User: How can a small protein grip a surface where greasy methionines and leucines lie among charged side chains? The target is PTS sugar transporter subunit IIA from Oscillospiraceae, and the binder is a 94-residue minibinder.

Target sequence: MRITDLLKQSAIELNVSVANKQAAIDKLVSLHEKSGNLVNAAEYKKGILAREEMGTTAVGMEVAIPHAKSKAVKAPALAAITVPNGVNYDAPDGQPCKLIFMIAATTDGDVHLEVLARLMQLLMHEDFTAKLKAAKTPKEFISIIDAKETEKFPDEPKAEVPAKKGYRVLAITACPTGIAHT

Starting binder: DELMKNLLKIFKNEYEELLRGRGEISEEELERKELILVMFAFEMVEEYKDKDKEIYEMAYDFLADILKKSNLYEALEKKSSSSLRKIVEEIINQ

Expert: It has to cover the nonpolar surface while giving any buried polar group a partner. All structures and outcomes here are computed rather than measured. Each variant is built on, and compared with, the incumbent, the best design so far.

User: In binder helix 2, Leu35 touches target Val59 and Pro92, and Ile36 touches target Val59, Met120 and Met124. Is L35M+I36S predicted to gain affinity?

Expert: No, predicted affinity falls. Met35 keeps leucine's partners, but Ser36 trades its nonpolar contacts for a hydrogen bond to the Val59 backbone, and binder Leu37 loses Met124. Uncovering the target's methionines probably costs more than that bond returns.

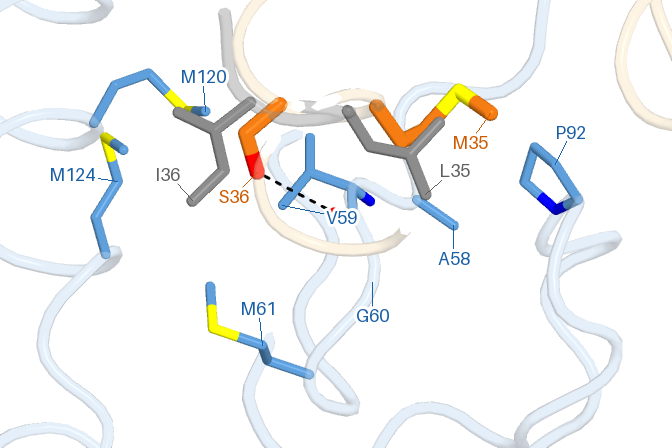
L35M+I36S near target Val59, Pro92, Met120 and Met124, with old side chains gray, new ones orange and target residues blue. Dashes in these pictures mark polar contacts in a single prediction; the text goes by what most predictions agree on, which may be fewer bonds.

User: Binder Glu43 forms a salt bridge with target Arg51, hydrogen-bonds to His67 and touches Leu116. Binder Glu47 pairs with target Lys69, hydrogen-bonds to His112, touches Leu113 and lies near Asp110. Does E43G+E47K reduce binding?

Expert: Yes, predicted binding drops sharply, and the binder cannot be placed reliably. Both acids facing this basic patch are gone, and glycine may also loosen the helix.

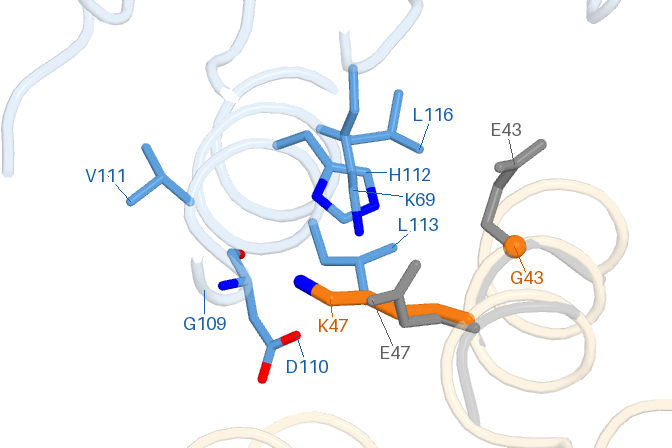
E43G+E47K laid onto the earlier pose, near target Lys69, Asp110, His112 and Leu116.

User: Binder Glu14, in helix 1, grazes target Gln121, Met124 and Lys152, while Leu35 meets Val59 and Pro92. Tag E14D+L35Q as better, worse or tie.

Expert: Worse, by prediction. Asp14 makes no lasting contact, Gln35 keeps only Pro92, and binder Phe11 loses target Met120. A polar amide plausibly covers Val59 less well than leucine.

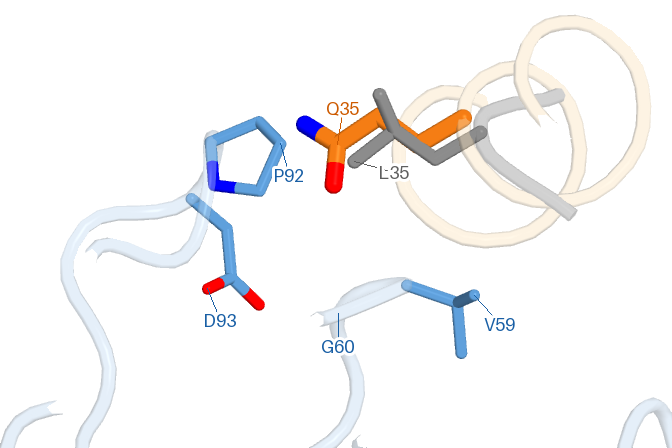
L35Q beside target Val59 and Pro92.

User: Binder Leu7 rests against target Ala117, and Phe11 against Ala117, Met120 and Gln121. Should L7F+F11Y be considered a downgrade?

Expert: Yes, a predicted downgrade. Phe7 still meets Ala117. Tyr11 hydrogen-bonds to that residue's backbone and keeps Gln121, but loses Met120. Accommodating the hydroxyl may draw the ring off the methionine.

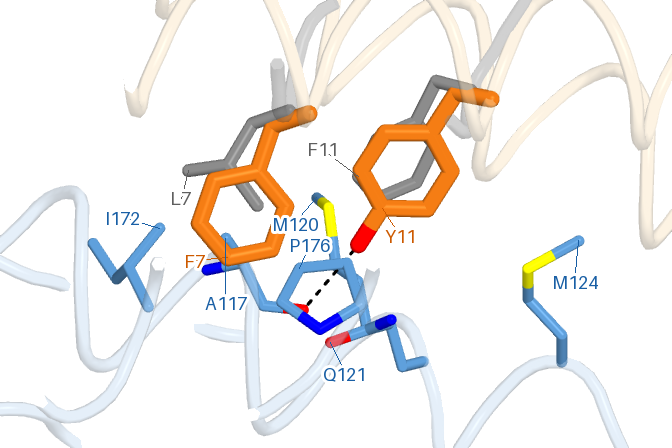
L7F+F11Y facing target Ala117, Met120 and Gln121.

User: Binder Leu37 touches target Met124, and Glu43 engages Arg51, His67 and Leu116. Is it correct that L37I+E43G outperforms the incumbent?

Expert: Incorrect; it is predicted to underperform badly, with no trustworthy binding pose. Both variants with Gly43 fare this way, which suggests that this side chain anchors the interface, though each carries another substitution.

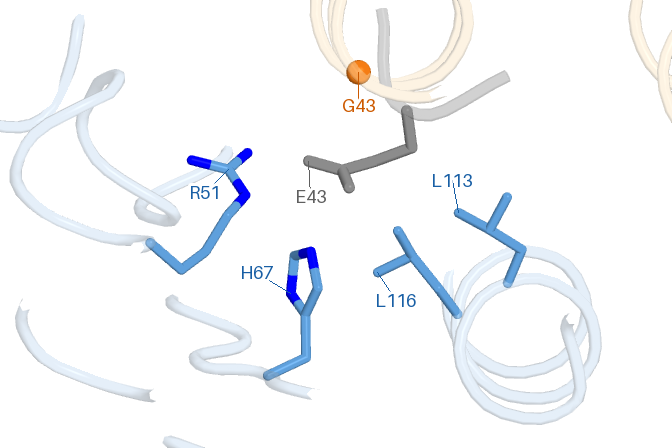
E43G near target Arg51, His67 and Leu116.

User: Suppose L35K+E43D were introduced, changing the leucine on target Val59 and Pro92 and the acid at target Arg51 and His67. What would happen?

Expert: Predicted binding would weaken. Asp43 keeps the salt bridge and hydrogen bond, but Lys35 loses Val59, and binder Phe11 and Met39 lose target Met120. Reduced nonpolar coverage is a plausible cause.

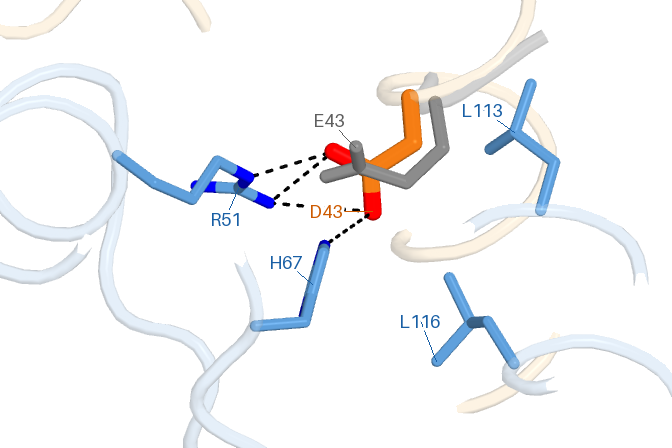
E43D near target Arg51, His67 and Leu116.

User: Binder Ile10 only brushes target Gln121, while Glu43 pairs with Arg51 and His67. Is I10L+E43Y a gain-of-affinity variant?

Expert: No, computed affinity declines. Leu10 remains peripheral. Tyr43 touches target Arg51, Val59, His67, Leu116 and Met120 and hydrogen-bonds to the Thr56 backbone, while binder Glu46 takes over the Arg51 salt bridge. These additions apparently do not replace an acid positioned between Arg51 and His67.

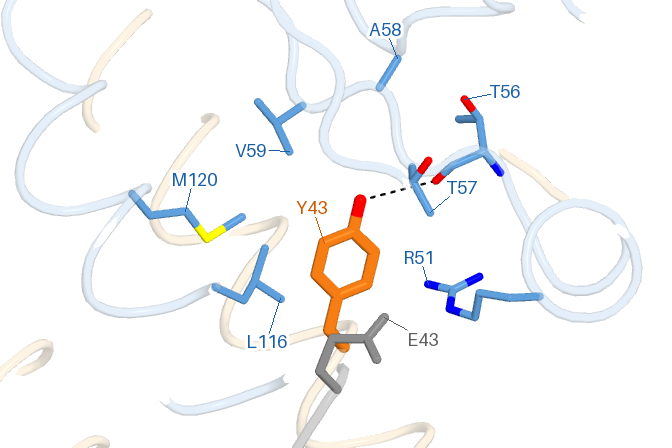
I10L+E43Y at position 43, among target Arg51, Thr56, Val59 and Met120.

User: Binder Glu28, in helix 2, has no consistent partner, and Glu43 holds target Arg51 and His67. Does E28R+E43D reduce binding?

Expert: No, predicted binding rises greatly, and this becomes the incumbent. Arg28 lies against target Met61, Asp43 retains the polar network, and binder Phe42 reaches Arg51. Arginine's long chain may extend the covered surface, while the shorter acid may let the helix sit closer. Asp43 also appears in the weaker Lys35 variant, so neither substitution can take sole credit.

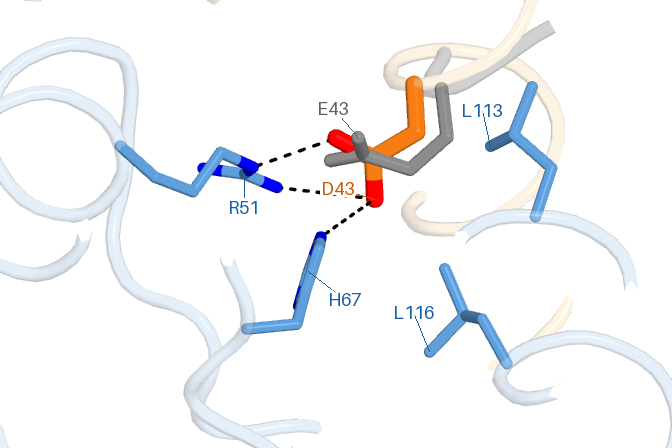
E43D with target Arg51, His67, Leu113 and Leu116.

User: Binder Leu3 touches target Glu114, and loop residue Ser82 skims target Glu53, Met54 and Gly55. Is L3I+S82P better, worse or a tie?

Expert: Far worse, as modelled. Ile3 keeps Glu114, but Pro82 has no stable contact. Binder Ser83 loses its backbone hydrogen bond to Met54, although Ser81 gains bonds nearby. Proline's rigid ring probably reshapes the loop.

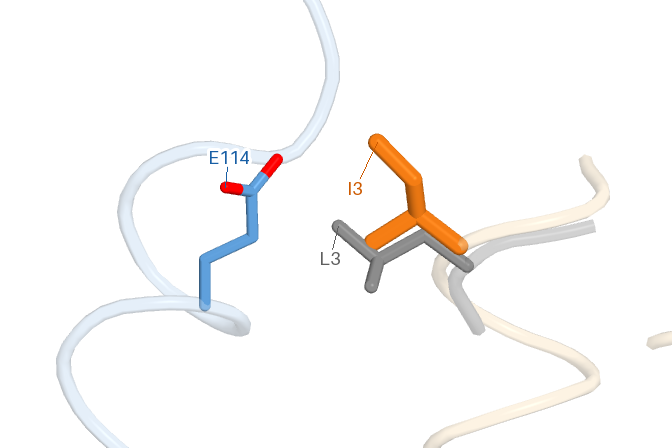
L3I beside target Glu114.

User: Binder Glu14 lies loosely by target Gln121, Met124 and Lys152, and Ser81 just reaches target Glu53. Would E14I+S81K be a downgrade?

Expert: No, a predicted upgrade, and both substitutions carry forward. Ile14 settles against Met124, binder Phe11 regains target Met120, and Lys81 finds no regular partner. Extending the nonpolar face is the likelier explanation, though it is not tested alone.

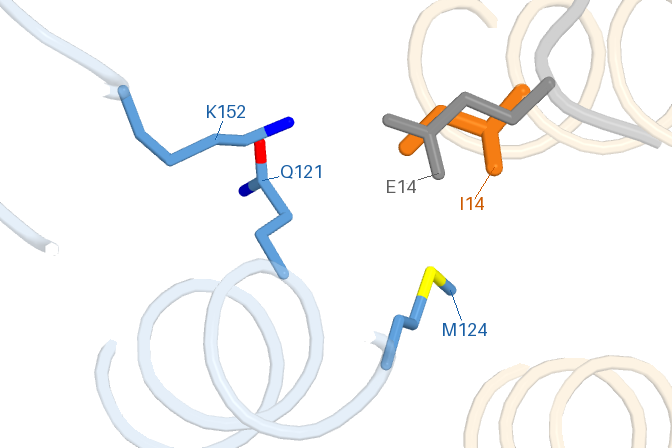
E14I near target Gln121, Met124 and Lys152.

User: Binder Glu29 sits near the like-charged target Glu126, and Met39 contacts target Thr57, Val59 and Met120. Is it correct that E29Y+M39Q beats the incumbent?

Expert: Incorrect; it falls far behind in the prediction. Tyr29 gains no dependable contact. Gln39 keeps Val59 and Met120 and hydrogen-bonds to target Arg51 and the Thr56 backbone. Burying an amide probably costs more in lost hydration than those bonds repay.

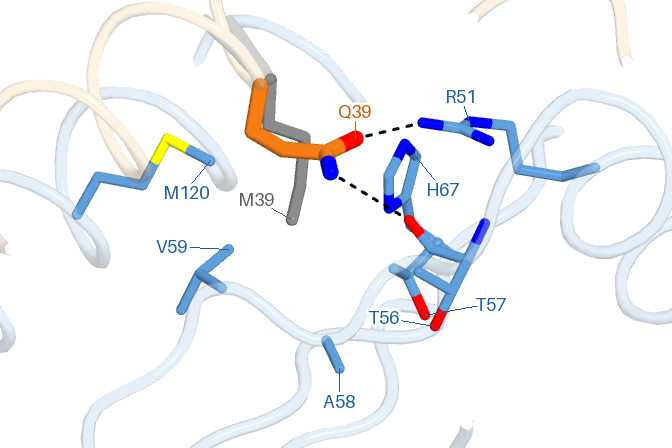
M39Q among target Arg51, Thr56, Val59 and Met120.

User: Binder Arg32 lies along target Gly60 and Met61 and hydrogen-bonds to Thr129, while Leu35 covers Val59 and Pro92. What would R32A+L35K do?

Expert: It would greatly weaken predicted binding. Ala32 keeps only Met61, Lys35 keeps only Val59, and binder Ala75 loses Pro92. Binder Arg28 gains a salt bridge with target Glu126, seemingly too little to offset the thinner packing.

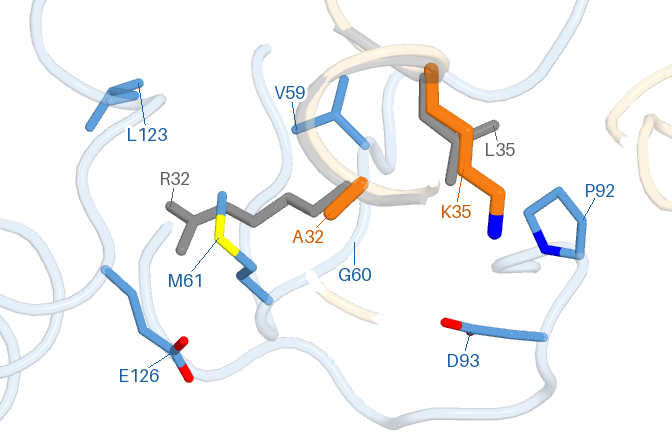
R32A+L35K near target Val59, Gly60, Met61 and Pro92.

User: Binder Ile36 contacts target Val59, Met120 and Met124, whereas Val45 has no firm target contact. Does I36M+V45I gain affinity?

Expert: No, predicted affinity decreases. Met36 exchanges Met120 for target Leu123, binder Phe11 also loses Met120, and Ile45 stays off the interface. With serine also disfavored at 36, isoleucine's shape may matter as well as its greasiness.

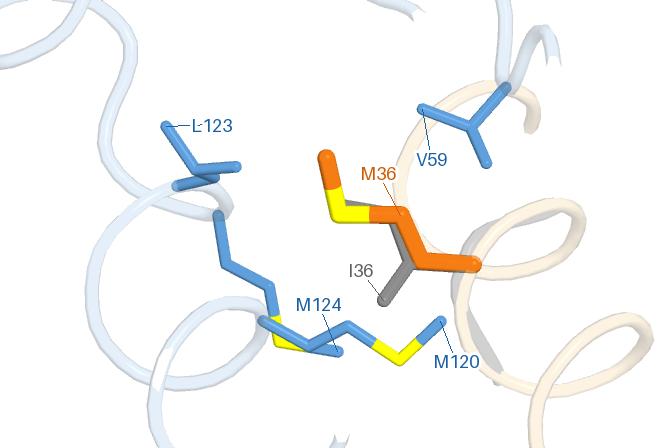
I36M among target Val59, Met120, Leu123 and Met124.

User: Binder Glu29 is near target Glu126, and Ser82 now rests on target Met54. Does E29K+S82P reduce binding?

Expert: Yes, substantially, in the prediction. Lys29 touches Glu126 without forming a salt bridge, and Pro82 merely grazes target Glu53. Binder Ser83 again loses its backbone bond to Met54, supporting the idea that proline distorts this loop.

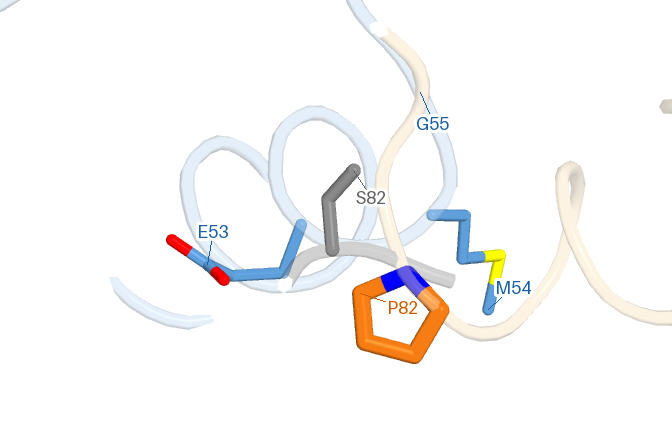
S82P beside target Glu53, Met54 and Gly55.

User: Binder Phe11 spans target Ala117, Met120, Gln121 and Met124, and Glu29 neighbors Glu126. How would you tag F11L+E29K: better, worse or tie?

Expert: Worse by a wide computed margin. Leu11 retains only Met120 and Gln121, Lys29 touches Glu126, and binder Glu47 loses target His112. Leucine seems too small for this patch. However, every variant replacing Glu29 also fares poorly, so that substitution may contribute for reasons the contacts do not show.

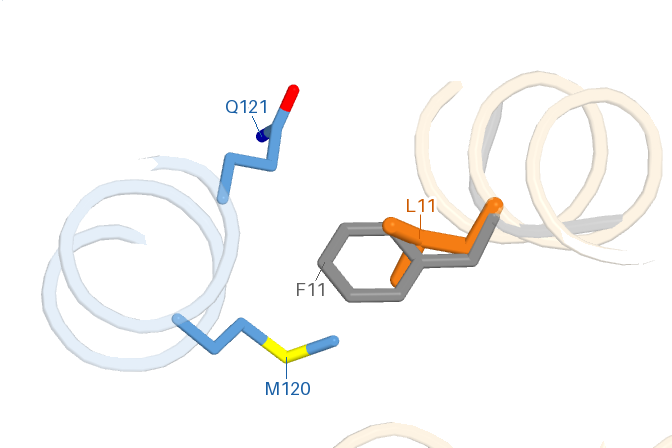
F11L near target Met120 and Gln121, with the old binder laid onto the new pose.

User: Binder Met39 lies against target Thr57, Val59 and Met120, and Ser82 against Met54. Should M39D+S82L count as a downgrade?

Expert: Yes, a severe predicted downgrade, with no reliable placement of the binder. Aspartate would put a charge into a largely nonpolar pocket, consistent with the glutamine result, though Leu82 could also disturb the loop.

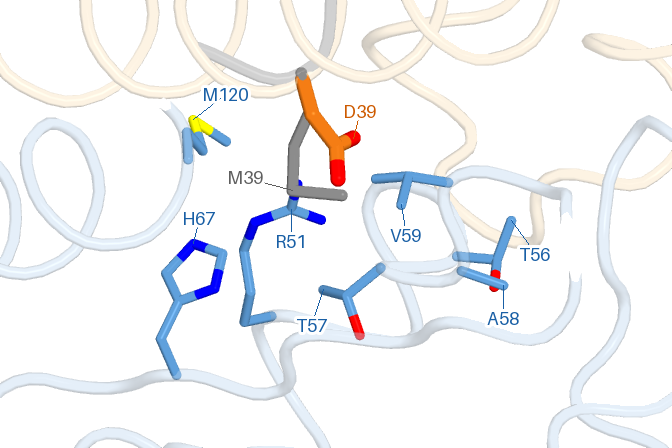
M39D laid onto the earlier pose, near target Thr57, Val59 and Met120.

User: Binder Arg32 engages target Gly60, Met61 and Thr129, and Leu35 meets Val59 and Pro92. Is it correct that R32S+L35R outperforms the incumbent?

Expert: Incorrect; it is predicted to do much worse. Ser32 keeps only Met61. Arg35 retains both of leucine's partners, but binder Ala75 loses Pro92. As with alanine, a short residue at 32 cannot reach Thr129, and a charge at 35 probably suits its nonpolar neighbors poorly.

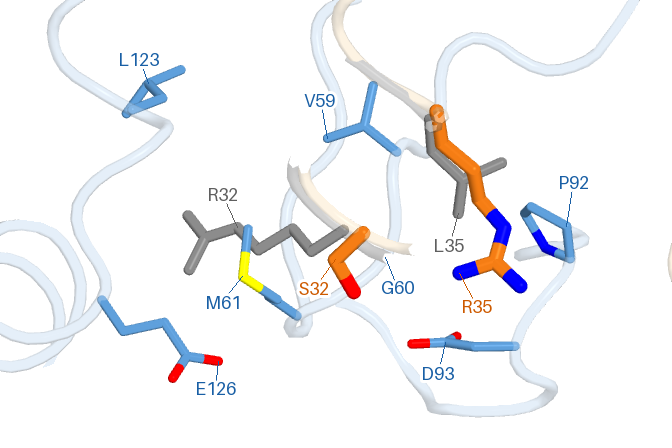
R32S+L35R near target Val59, Gly60, Met61 and Pro92.

User: Which design is best overall, and what does this target want?

Expert: The best carries E14I+E28R+E43D+S81K. It is predicted to bind far better than the start, with a confidently modelled interface.

Final binder: DELMKNLLKIFKNIYEELLRGRGEISERELERKELILVMFAFDMVEEYKDKDKEIYEMAYDFLADILKKSNLYEALEKKSKSSLRKIVEEIINQ

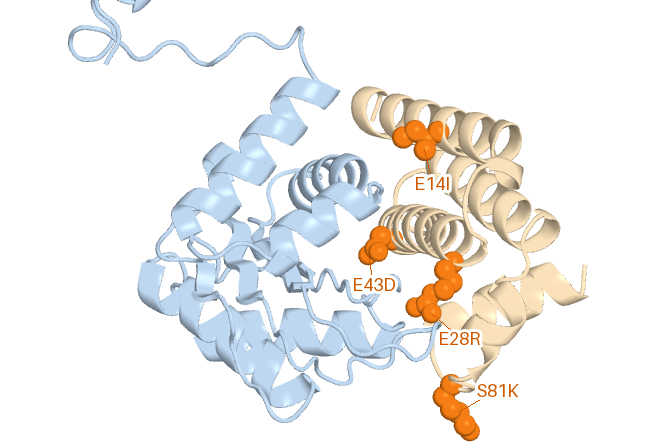
The final complex, with the target pale blue, the binder pale orange and side chains that differ from the start as orange spheres.

Expert: The predictions favor a continuous nonpolar face: binder Phe11, Ile14, Ile36 and Phe40 over target Ala117, Met120 and Met124, with Leu35 and Met39 around target Val59. Beside it they favor acids, with Asp43 at target Arg51 and His67, and Glu47 at Lys69 and His112. Long arginines at binder positions 28 and 32 cover target Met61, and Ser82 appears to let the backbone of Ser83 and Leu84 hydrogen-bond to target Met54.

They disfavor polar or charged residues at 35, 36 and 39, glycine or tyrosine at 43, short side chains at 32, and proline at 82. Because substitutions come in pairs, these preferences are inferences, but a new hydrogen bond repeatedly fails to rescue predicted binding when nonpolar coverage is lost.